# Mutating a minibinder against a staphylococcal carboxymuconolactone decarboxylase family protein

The target is a carboxymuconolactone decarboxylase family protein from Staphylococcus.

Target sequence: MAIVELSDKGHTPYDRILGHVPKIYENWIALGDVLKKEEFLSAELKEEIRKMLAQNNNCLYCKAKGRPEKKFIDDKSIICIGFVDVFITQKGIMPKSSIELLKENLTEQEMVELFVYITFTNCQHQFGSLMSLQPEDGQ

Starting binder sequence: DFRRREIREEDVEAFAARRGFDISKPISYKTLAKILRLLREASEETGRPAEEFARSFFASAEFYLGVTLPQGLELARELA

Structure prediction before any mutation:
Amino acid sequence: MAIVELSDKGHTPYDRILGHVPKIYENWIALGDVLKKEEFLSAELKEEIRKMLAQNNNCLYCKAKGRPEKKFIDDKSIICIGFVDVFITQKGIMPKSSIELLKENLTEQEMVELFVYITFTNCQHQFGSLMSLQPEDGQ
Amino acid sequence: DFRRREIREEDVEAFAARRGFDISKPISYKTLAKILRLLREASEETGRPAEEFARSFFASAEFYLGVTLPQGLELARELA
Repeated sequence: MAIVELSDKGHTPYDRILGHVPKIYENWIALGDVLKKEEFLSAELKEEIRKMLAQNNNCLYCKAKGRPEKKFIDDKSIICIGFVDVFITQKGIMPKSSIELLKENLTEQEMVELFVYITFTNCQHQFGSLMSLQPEDGQ
Repeated sequence: DFRRREIREEDVEAFAARRGFDISKPISYKTLAKILRLLREASEETGRPAEEFARSFFASAEFYLGVTLPQGLELARELA
């Protein structure tokens, strides 16, 4: 049971909580939609990163059972995955040298997109946790 | 850091050959060297053991890398 009643604005229970504050909801959804699409990083890589982050935030919908039959073989994807592992282990405090290694392998656009994706995904998980949002919340 | 040489592709390759690891598929030794460098740098900057970072990374990435957790820990212990 979520801490608050679900509003009439939004599609999912998560969205309908945000819908209590329509301006925030609209911008939150707009940002989420942009981040889901392939821009500078592939949607596939970002989905794998989402699964990694969800596993460490106890997101019940975001189990770490991703798409195991597919392996990332390009240097960029593997470096991003490694960076995310360090980010999780360090609870968000990254060594400066880890940033430098990213700069050797990513463009500035890719690096900014990666950082926004990581931080916004965590933000979404923290919000859901604070609201006690359950994976089987009713309509 | 003159005391700890940069981890290179050939360092990973030589170690894998000595230990009999078949880790060239699907990930390259070049990419593994970059990962090990990341783990070492995280360890040096934080003061935490490199094995802490390696355990997390290789446990979650084993399927993607074709490198088992024990192999990843050995790599980190020797090179990172």

Every structure described here, and every gain or loss in binding, is a computational estimate rather than a measurement.

## Trial 1: S56A

Binding after S56A is predicted to be weaker. The mutation removes a hydroxyl from the binder's third helix, but neither version has a dependable placement on the target, so contacts cannot explain the difference. The starting design remains the template, the best design so far and the basis of the next trial.

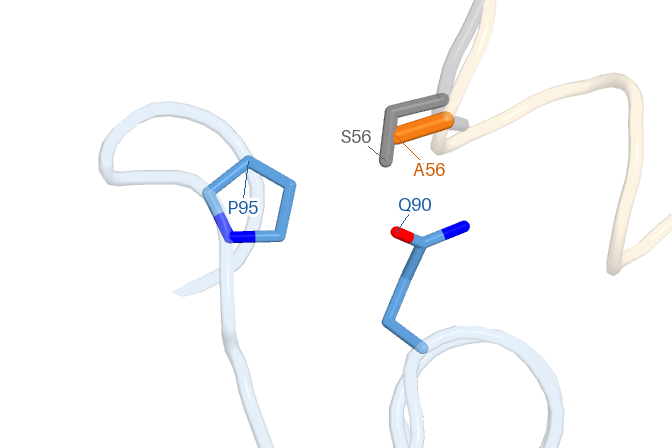
S56A near target Gln90 and Pro95, with the old binder laid onto the new pose, the old side chain gray, the new one orange and target residues blue. Each close-up shows one of several predicted models, with close polar atoms joined by dashes; the text counts only contacts that most of the models share.

## Trial 2: L38K+E52A

L38K+E52A seems to diminish predicted affinity. The pair adds a positive charge to the binder's second helix and removes a negative one from its third. The binding geometry is still uncertain, and the two effects cannot be separated. Neither mutation is kept.

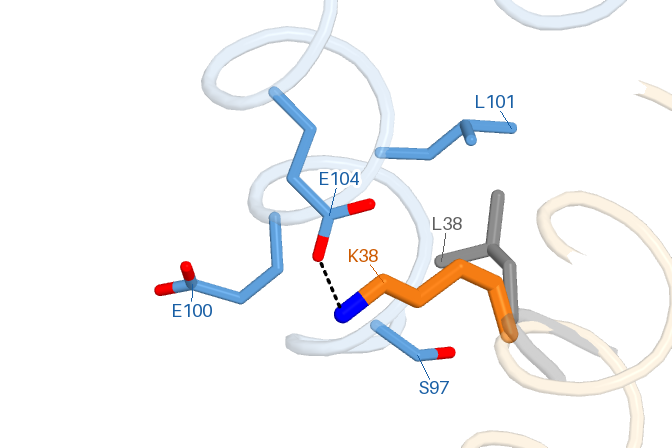
L38K near target Ser97, Glu100, Leu101 and Glu104, with the old binder laid onto the new pose.

## Trial 3: A42F+S60N

Following A42F+S60N, the target is expected to be bound less well than by the template. An aromatic ring enters the binder's second helix and an amide enters a loop, but no credible complex emerges to explain the decline. Both are dropped.

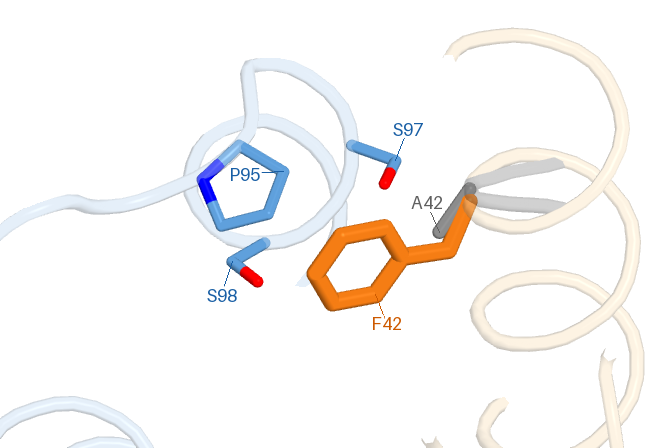
A42F near target Pro95, Ser97 and Ser98, with the old binder laid onto the new pose.

## Trial 4: E41L

Binding after E41L is computed to be stronger. The binder now adopts a defined position, with Leu41 of its second helix resting against target Ser97 and Leu101. Glutamate is costly to strip of water, whereas leucine gains from burial beside another leucine, which plausibly accounts for the improvement. E41L enters the template.

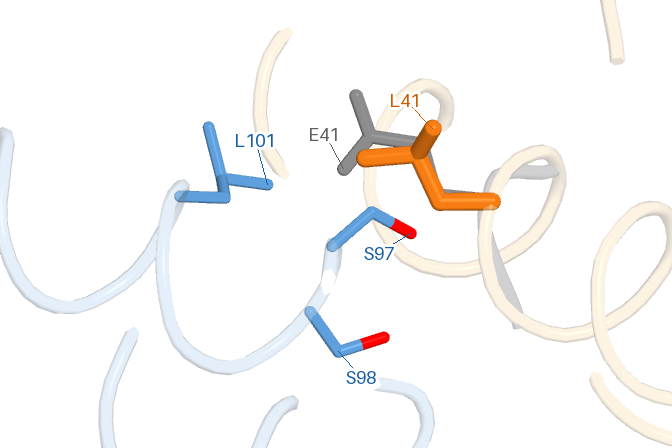
E41L beside target Ser97, Ser98 and Leu101.

## Trial 5: L38K

L38K, now tested alone, seems to diminish modelled affinity sharply. In the template, Leu38 of the second helix lies against target Gly82, Val86, Ser98 and Leu101. With lysine there, the complex loses its definition. The likely reason is that this largely nonpolar patch offers little compensation for a buried charge. Leu38 stays.

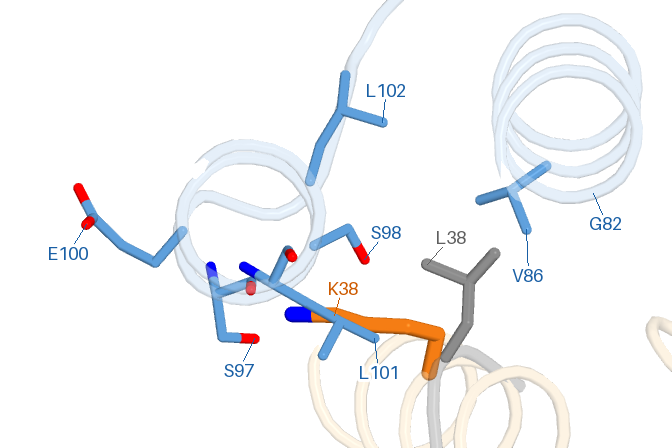
L38K among target Gly82, Val86, Ser98 and Leu101, with the variant laid onto the earlier design's pose.

## Trial 6: L65R

Following L65R, the target is predicted to be bound less well than by the template. The binder's loop residue Leu65 leans on target Ile78, while arginine finds no lasting partner. Binder Phe57 and Tyr64 also leave target Ile81, and the Phe57 backbone loses its hydrogen bond to target Asp85. A new contact between binder Ser60 and target Lys70 apparently cannot make up for this, and the mutation is discarded.

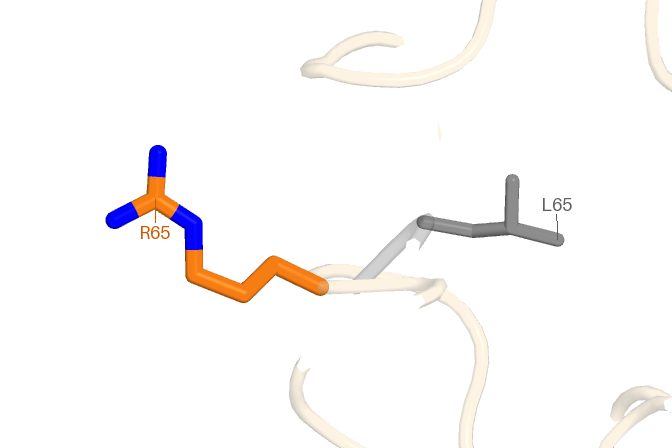
L65R, with the old binder laid onto the new pose and no target residue close enough to draw.

## Trial 7: A42M

Binding after A42M is expected to be weaker. Ala42, in the binder's second helix, sits against target Val86, and methionine leaves the binder without a reliable placement. Since both side chains are nonpolar, the probable difficulty is size: a methyl group may be all that fits. Alanine is retained.

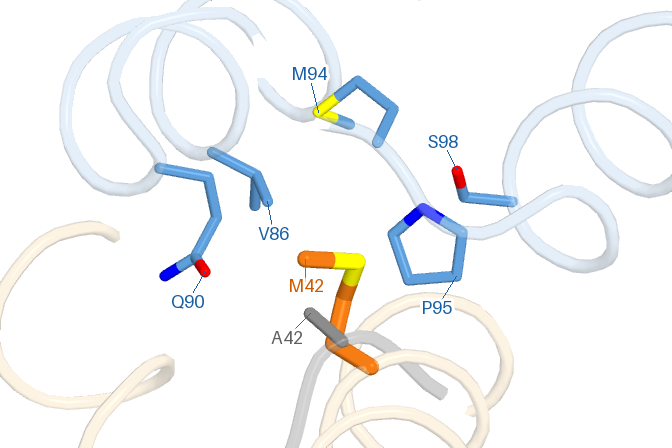
A42M near target Val86, Gln90, Met94, Pro95 and Ser98.

## Trial 8: I27N

I27N seems to lower computed affinity. The binder's loop residue Ile27 only grazes target Ile78, yet the asparagine variant has no well-defined complex. So slight a contact explains little, although isoleucine may also support the binder's own fold. Ile27 stays.

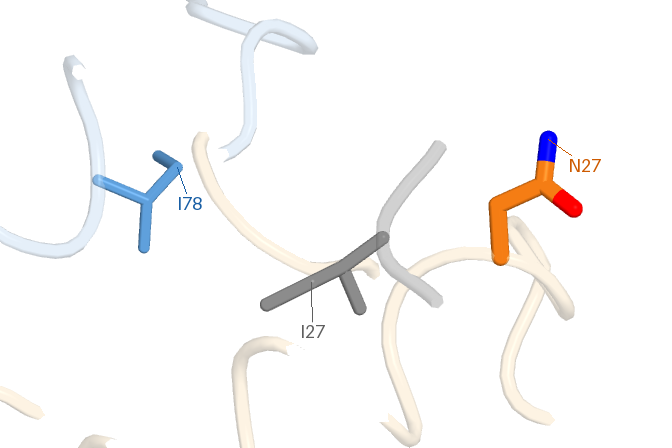
I27N beside target Ile78, with the variant laid onto the earlier design's pose.

## Trial 9: R48H

Following R48H, the target should be bound less well than by the template, according to the prediction. Arg48, in a binder loop, brushes target Thr89 and Gln90, whereas the shorter histidine makes no persistent contact. Binder Tyr64 gains contacts with target Glu48 and Lys70, but binder Phe57 comes away from target Ile81. Lost reach and lost nonpolar packing may both contribute. The template is unchanged.

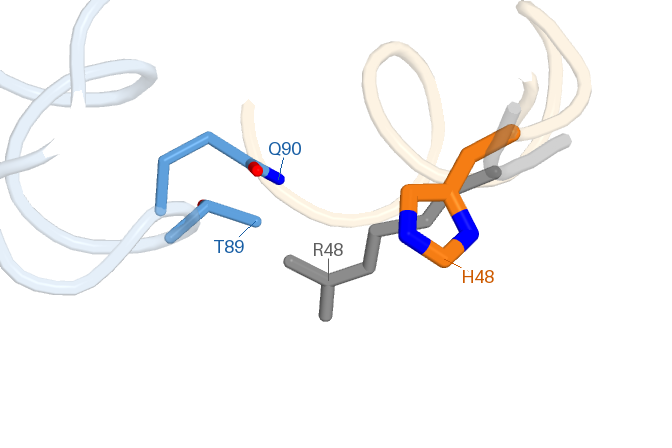
R48H near target Thr89 and Gln90.

## Trial 10: F57D+L65V

Binding after F57D+L65V is modelled as weaker. Phe57, in the binder's third helix, covers target Ile81, Gly82 and Asp85 and hydrogen-bonds to Asp85 through its backbone, while binder Leu65 touches target Ile78. The variant has no settled position. Aspartate could be repelled by Asp85, and valine may be too short to reach Ile78, but their effects are confounded. Both are rejected.

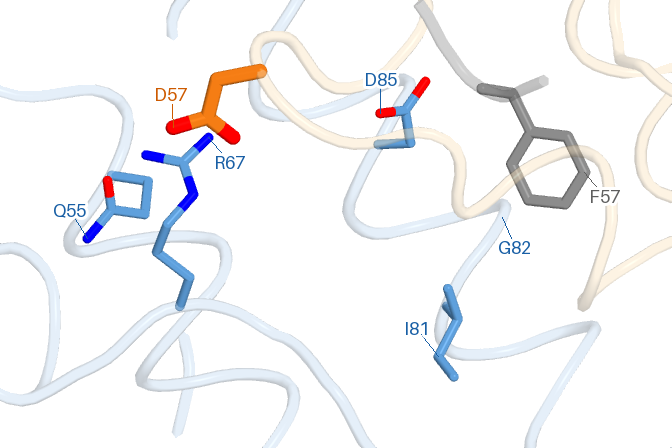
F57D near target Ile81, Gly82 and Asp85, with the variant laid onto the earlier design's pose.

## Trial 11: F15Y+K30E

F15Y+K30E seems to reduce predicted affinity. These positions, in the binder's first and second helices, have no consistent target contact before or after, so any influence is presumably indirect. Binder Ser56 loses a hydrogen bond to target Thr89, and binder Leu65 separates from target Ile78. Meanwhile, binder Arg48 gains a hydrogen bond to target Gln90, and binder Tyr64 meets target Lys70. The pair is not carried forward.

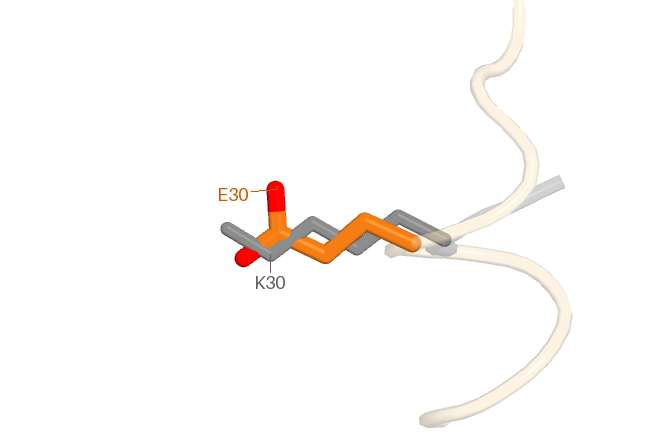
K30E, with no target residue close enough to draw.

## Trial 12: Y64N

Following Y64N, the target is expected to be bound better than by the template. The binder's loop residue Tyr64 lies against target Phe72 and Ile81. Asparagine instead hydrogen-bonds to the backbone of target Glu69 and Lys70 and nestles against Lys70 and Lys71. A compact amide suits the exposed peptide groups of a loop, which probably outweighs the lost aromatic packing.

Elsewhere, binder Arg48 gains a hydrogen bond to target Gln90, and binder Lys34 loses contact with target Asn105. Y64N joins E41L in the template.

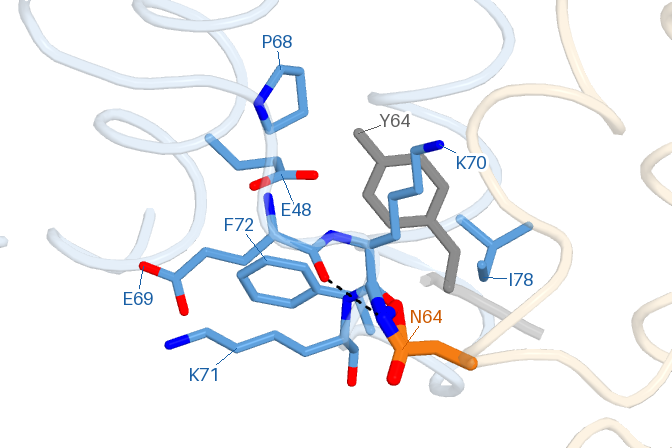
Y64N beside target Glu69, Lys70, Lys71 and Phe72.

## Trial 13: T31I

Binding after T31I is predicted to be much weaker. Thr31, in the binder's second helix, hydrogen-bonds to target Asp75 and touches both Asp75 and Ile78. Isoleucine replaces the hydroxyl with an ethyl group, and the binder no longer docks dependably. The missing hydrogen bond, extra bulk close to the backbone, or both could be responsible. The mutation is set aside.

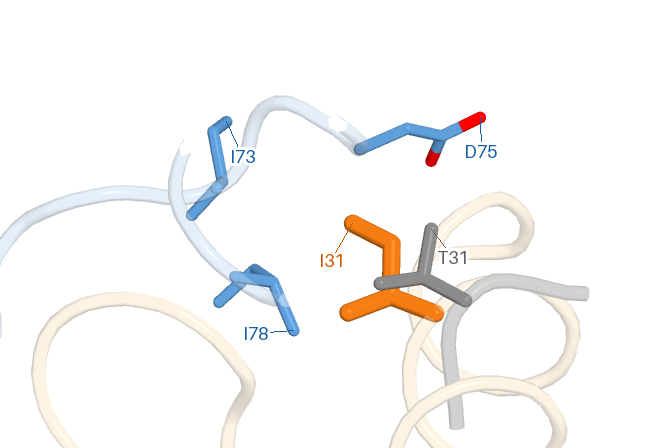
T31I near target Ile73, Asp75 and Ile78.

## Trial 14: R55G+N64Y

R55G+N64Y seems to diminish modelled affinity. Position 55, in the binder's third helix, has no stable target contact with either residue. The restored Tyr64 merely skims target Lys70, Lys71 and Phe72, without asparagine's hydrogen bonds to the backbone. Binder Leu41 also leaves target Leu101.

New interactions form between binder Ile27, Glu52 and Phe63 and target Ile73, Thr89 and Lys71, respectively, but apparently do not compensate. The result agrees with trial 12, although glycine may also loosen the helix. Arg55 and Asn64 stay.

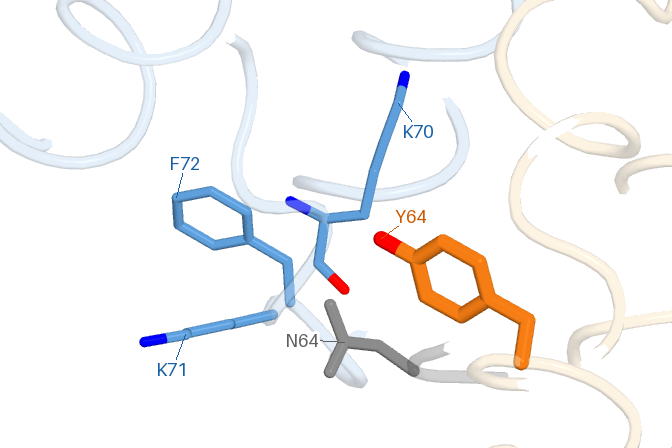
N64Y near target Lys70, Lys71 and Phe72, with the old binder laid onto the new pose.

## Trial 15: A61F

Following A61F, the target is computed to be bound less well than by the template. Ala61, in a binder loop, lightly touches target Lys70, while phenylalanine rests on target Ile81. That pairing looks chemically reasonable, so the contacts do not explain the decline. Added nonpolar contact is evidently no guarantee of improvement, and Ala61 is kept.

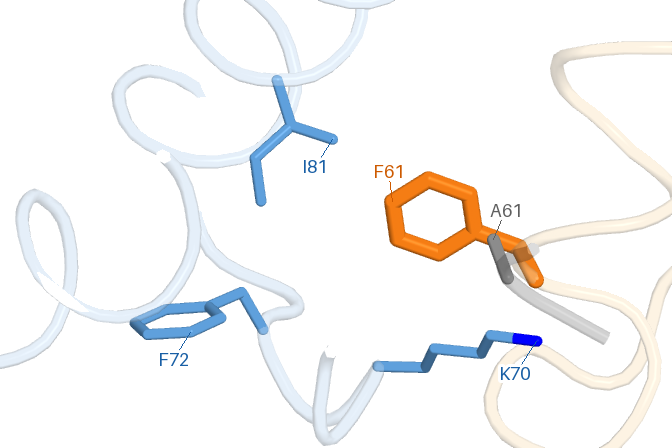
A61F near target Lys70, Phe72 and Ile81.

## Trial 16: N64I

Binding after N64I is expected to be far weaker. Isoleucine cannot reproduce the hydrogen bonds from the Asn64 side chain to the backbone of target Glu69 and Lys70, and the complex becomes ill-defined. Tyrosine also lacks those bonds yet permits docking, so isoleucine's branched shape may be a further handicap in this binder loop. Asn64 remains.

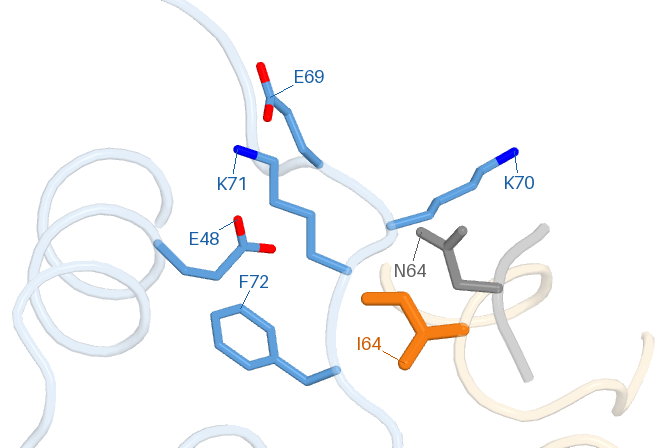
N64I beside target Glu69, Lys70, Lys71 and Phe72.

## Trial 17: T31L+L39F

T31L+L39F seems to enhance predicted affinity greatly. Both positions lie in the binder's second helix. Leu31 gives up threonine's hydrogen bond to target Asp75 and its contact with Ile78, lying instead against Asp74 and Asp75. Leu39 has no regular target contact, whereas Phe39 reaches target Gly82 and Val86. Glycine's lack of a side chain plausibly leaves room for the ring.

The gain comes despite the loss of contacts from binder Ile35 and Arg37 to target Ile79 and Leu101, respectively, and of a hydrogen bond from binder Arg48 to the backbone of target Thr89. Leucine branches farther from the backbone than isoleucine and may fit position 31 better, or Phe39 may offset a cost there. Neither mutation is tested alone, so the credit belongs to the pair, which is kept.

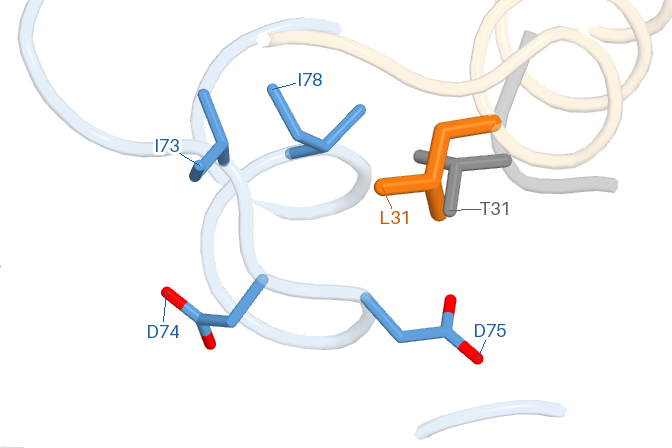
T31L near target Ile73, Asp74, Asp75 and Ile78.

## The resulting design

The best design carries T31L+L39F+E41L+Y64N. It has a well-defined modelled interface and is predicted to bind far better than the starting binder.

Final binder sequence: DFRRREIREEDVEAFAARRGFDISKPISYKLLAKILRLFRLASEETGRPAEEFARSFFASAEFNLGVTLPQGLELARELA

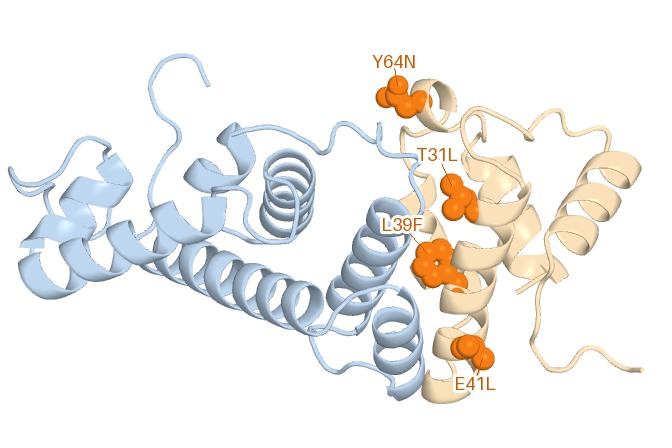
The whole final complex, with the target pale blue, the binder pale orange and side chains that differ from the start as orange spheres.

## What this target wants from a binder

The predictions favor a nonpolar face on the binder's second helix, set against target Gly82, Val86, Ser97, Ser98 and Leu101. This means leucine at binder positions 38 and 41, a small alanine at 42, and Phe39 together with Leu31, which are supported only as a pair. Binder Ile35, Phe53 and Phe57 extend the packing over target Ile78, Ile81, Val86 and Thr89.

Around this core, the predictions favor polar side chains with specific partners. The clearest is binder Asn64, which engages the backbone of target Glu69 and Lys70, while the long Arg48 reaches target Gln90. The final model also shows salt bridges from binder Lys34 and Arg37 to target Asp75 and Glu104, respectively, and hydrogen bonds from binder Glu45 to target Ser97 and from binder Ser56 to target Asp85. Their individual contributions are untested in this complex.

The largest predicted penalties come from lysine at binder position 38 and isoleucine at 31 or 64. The predictions also disfavor glutamate at 41, added bulk at 42 or 61, histidine at 48, and replacing the nonpolar loop residues Ile27 and Leu65 with asparagine and arginine, respectively.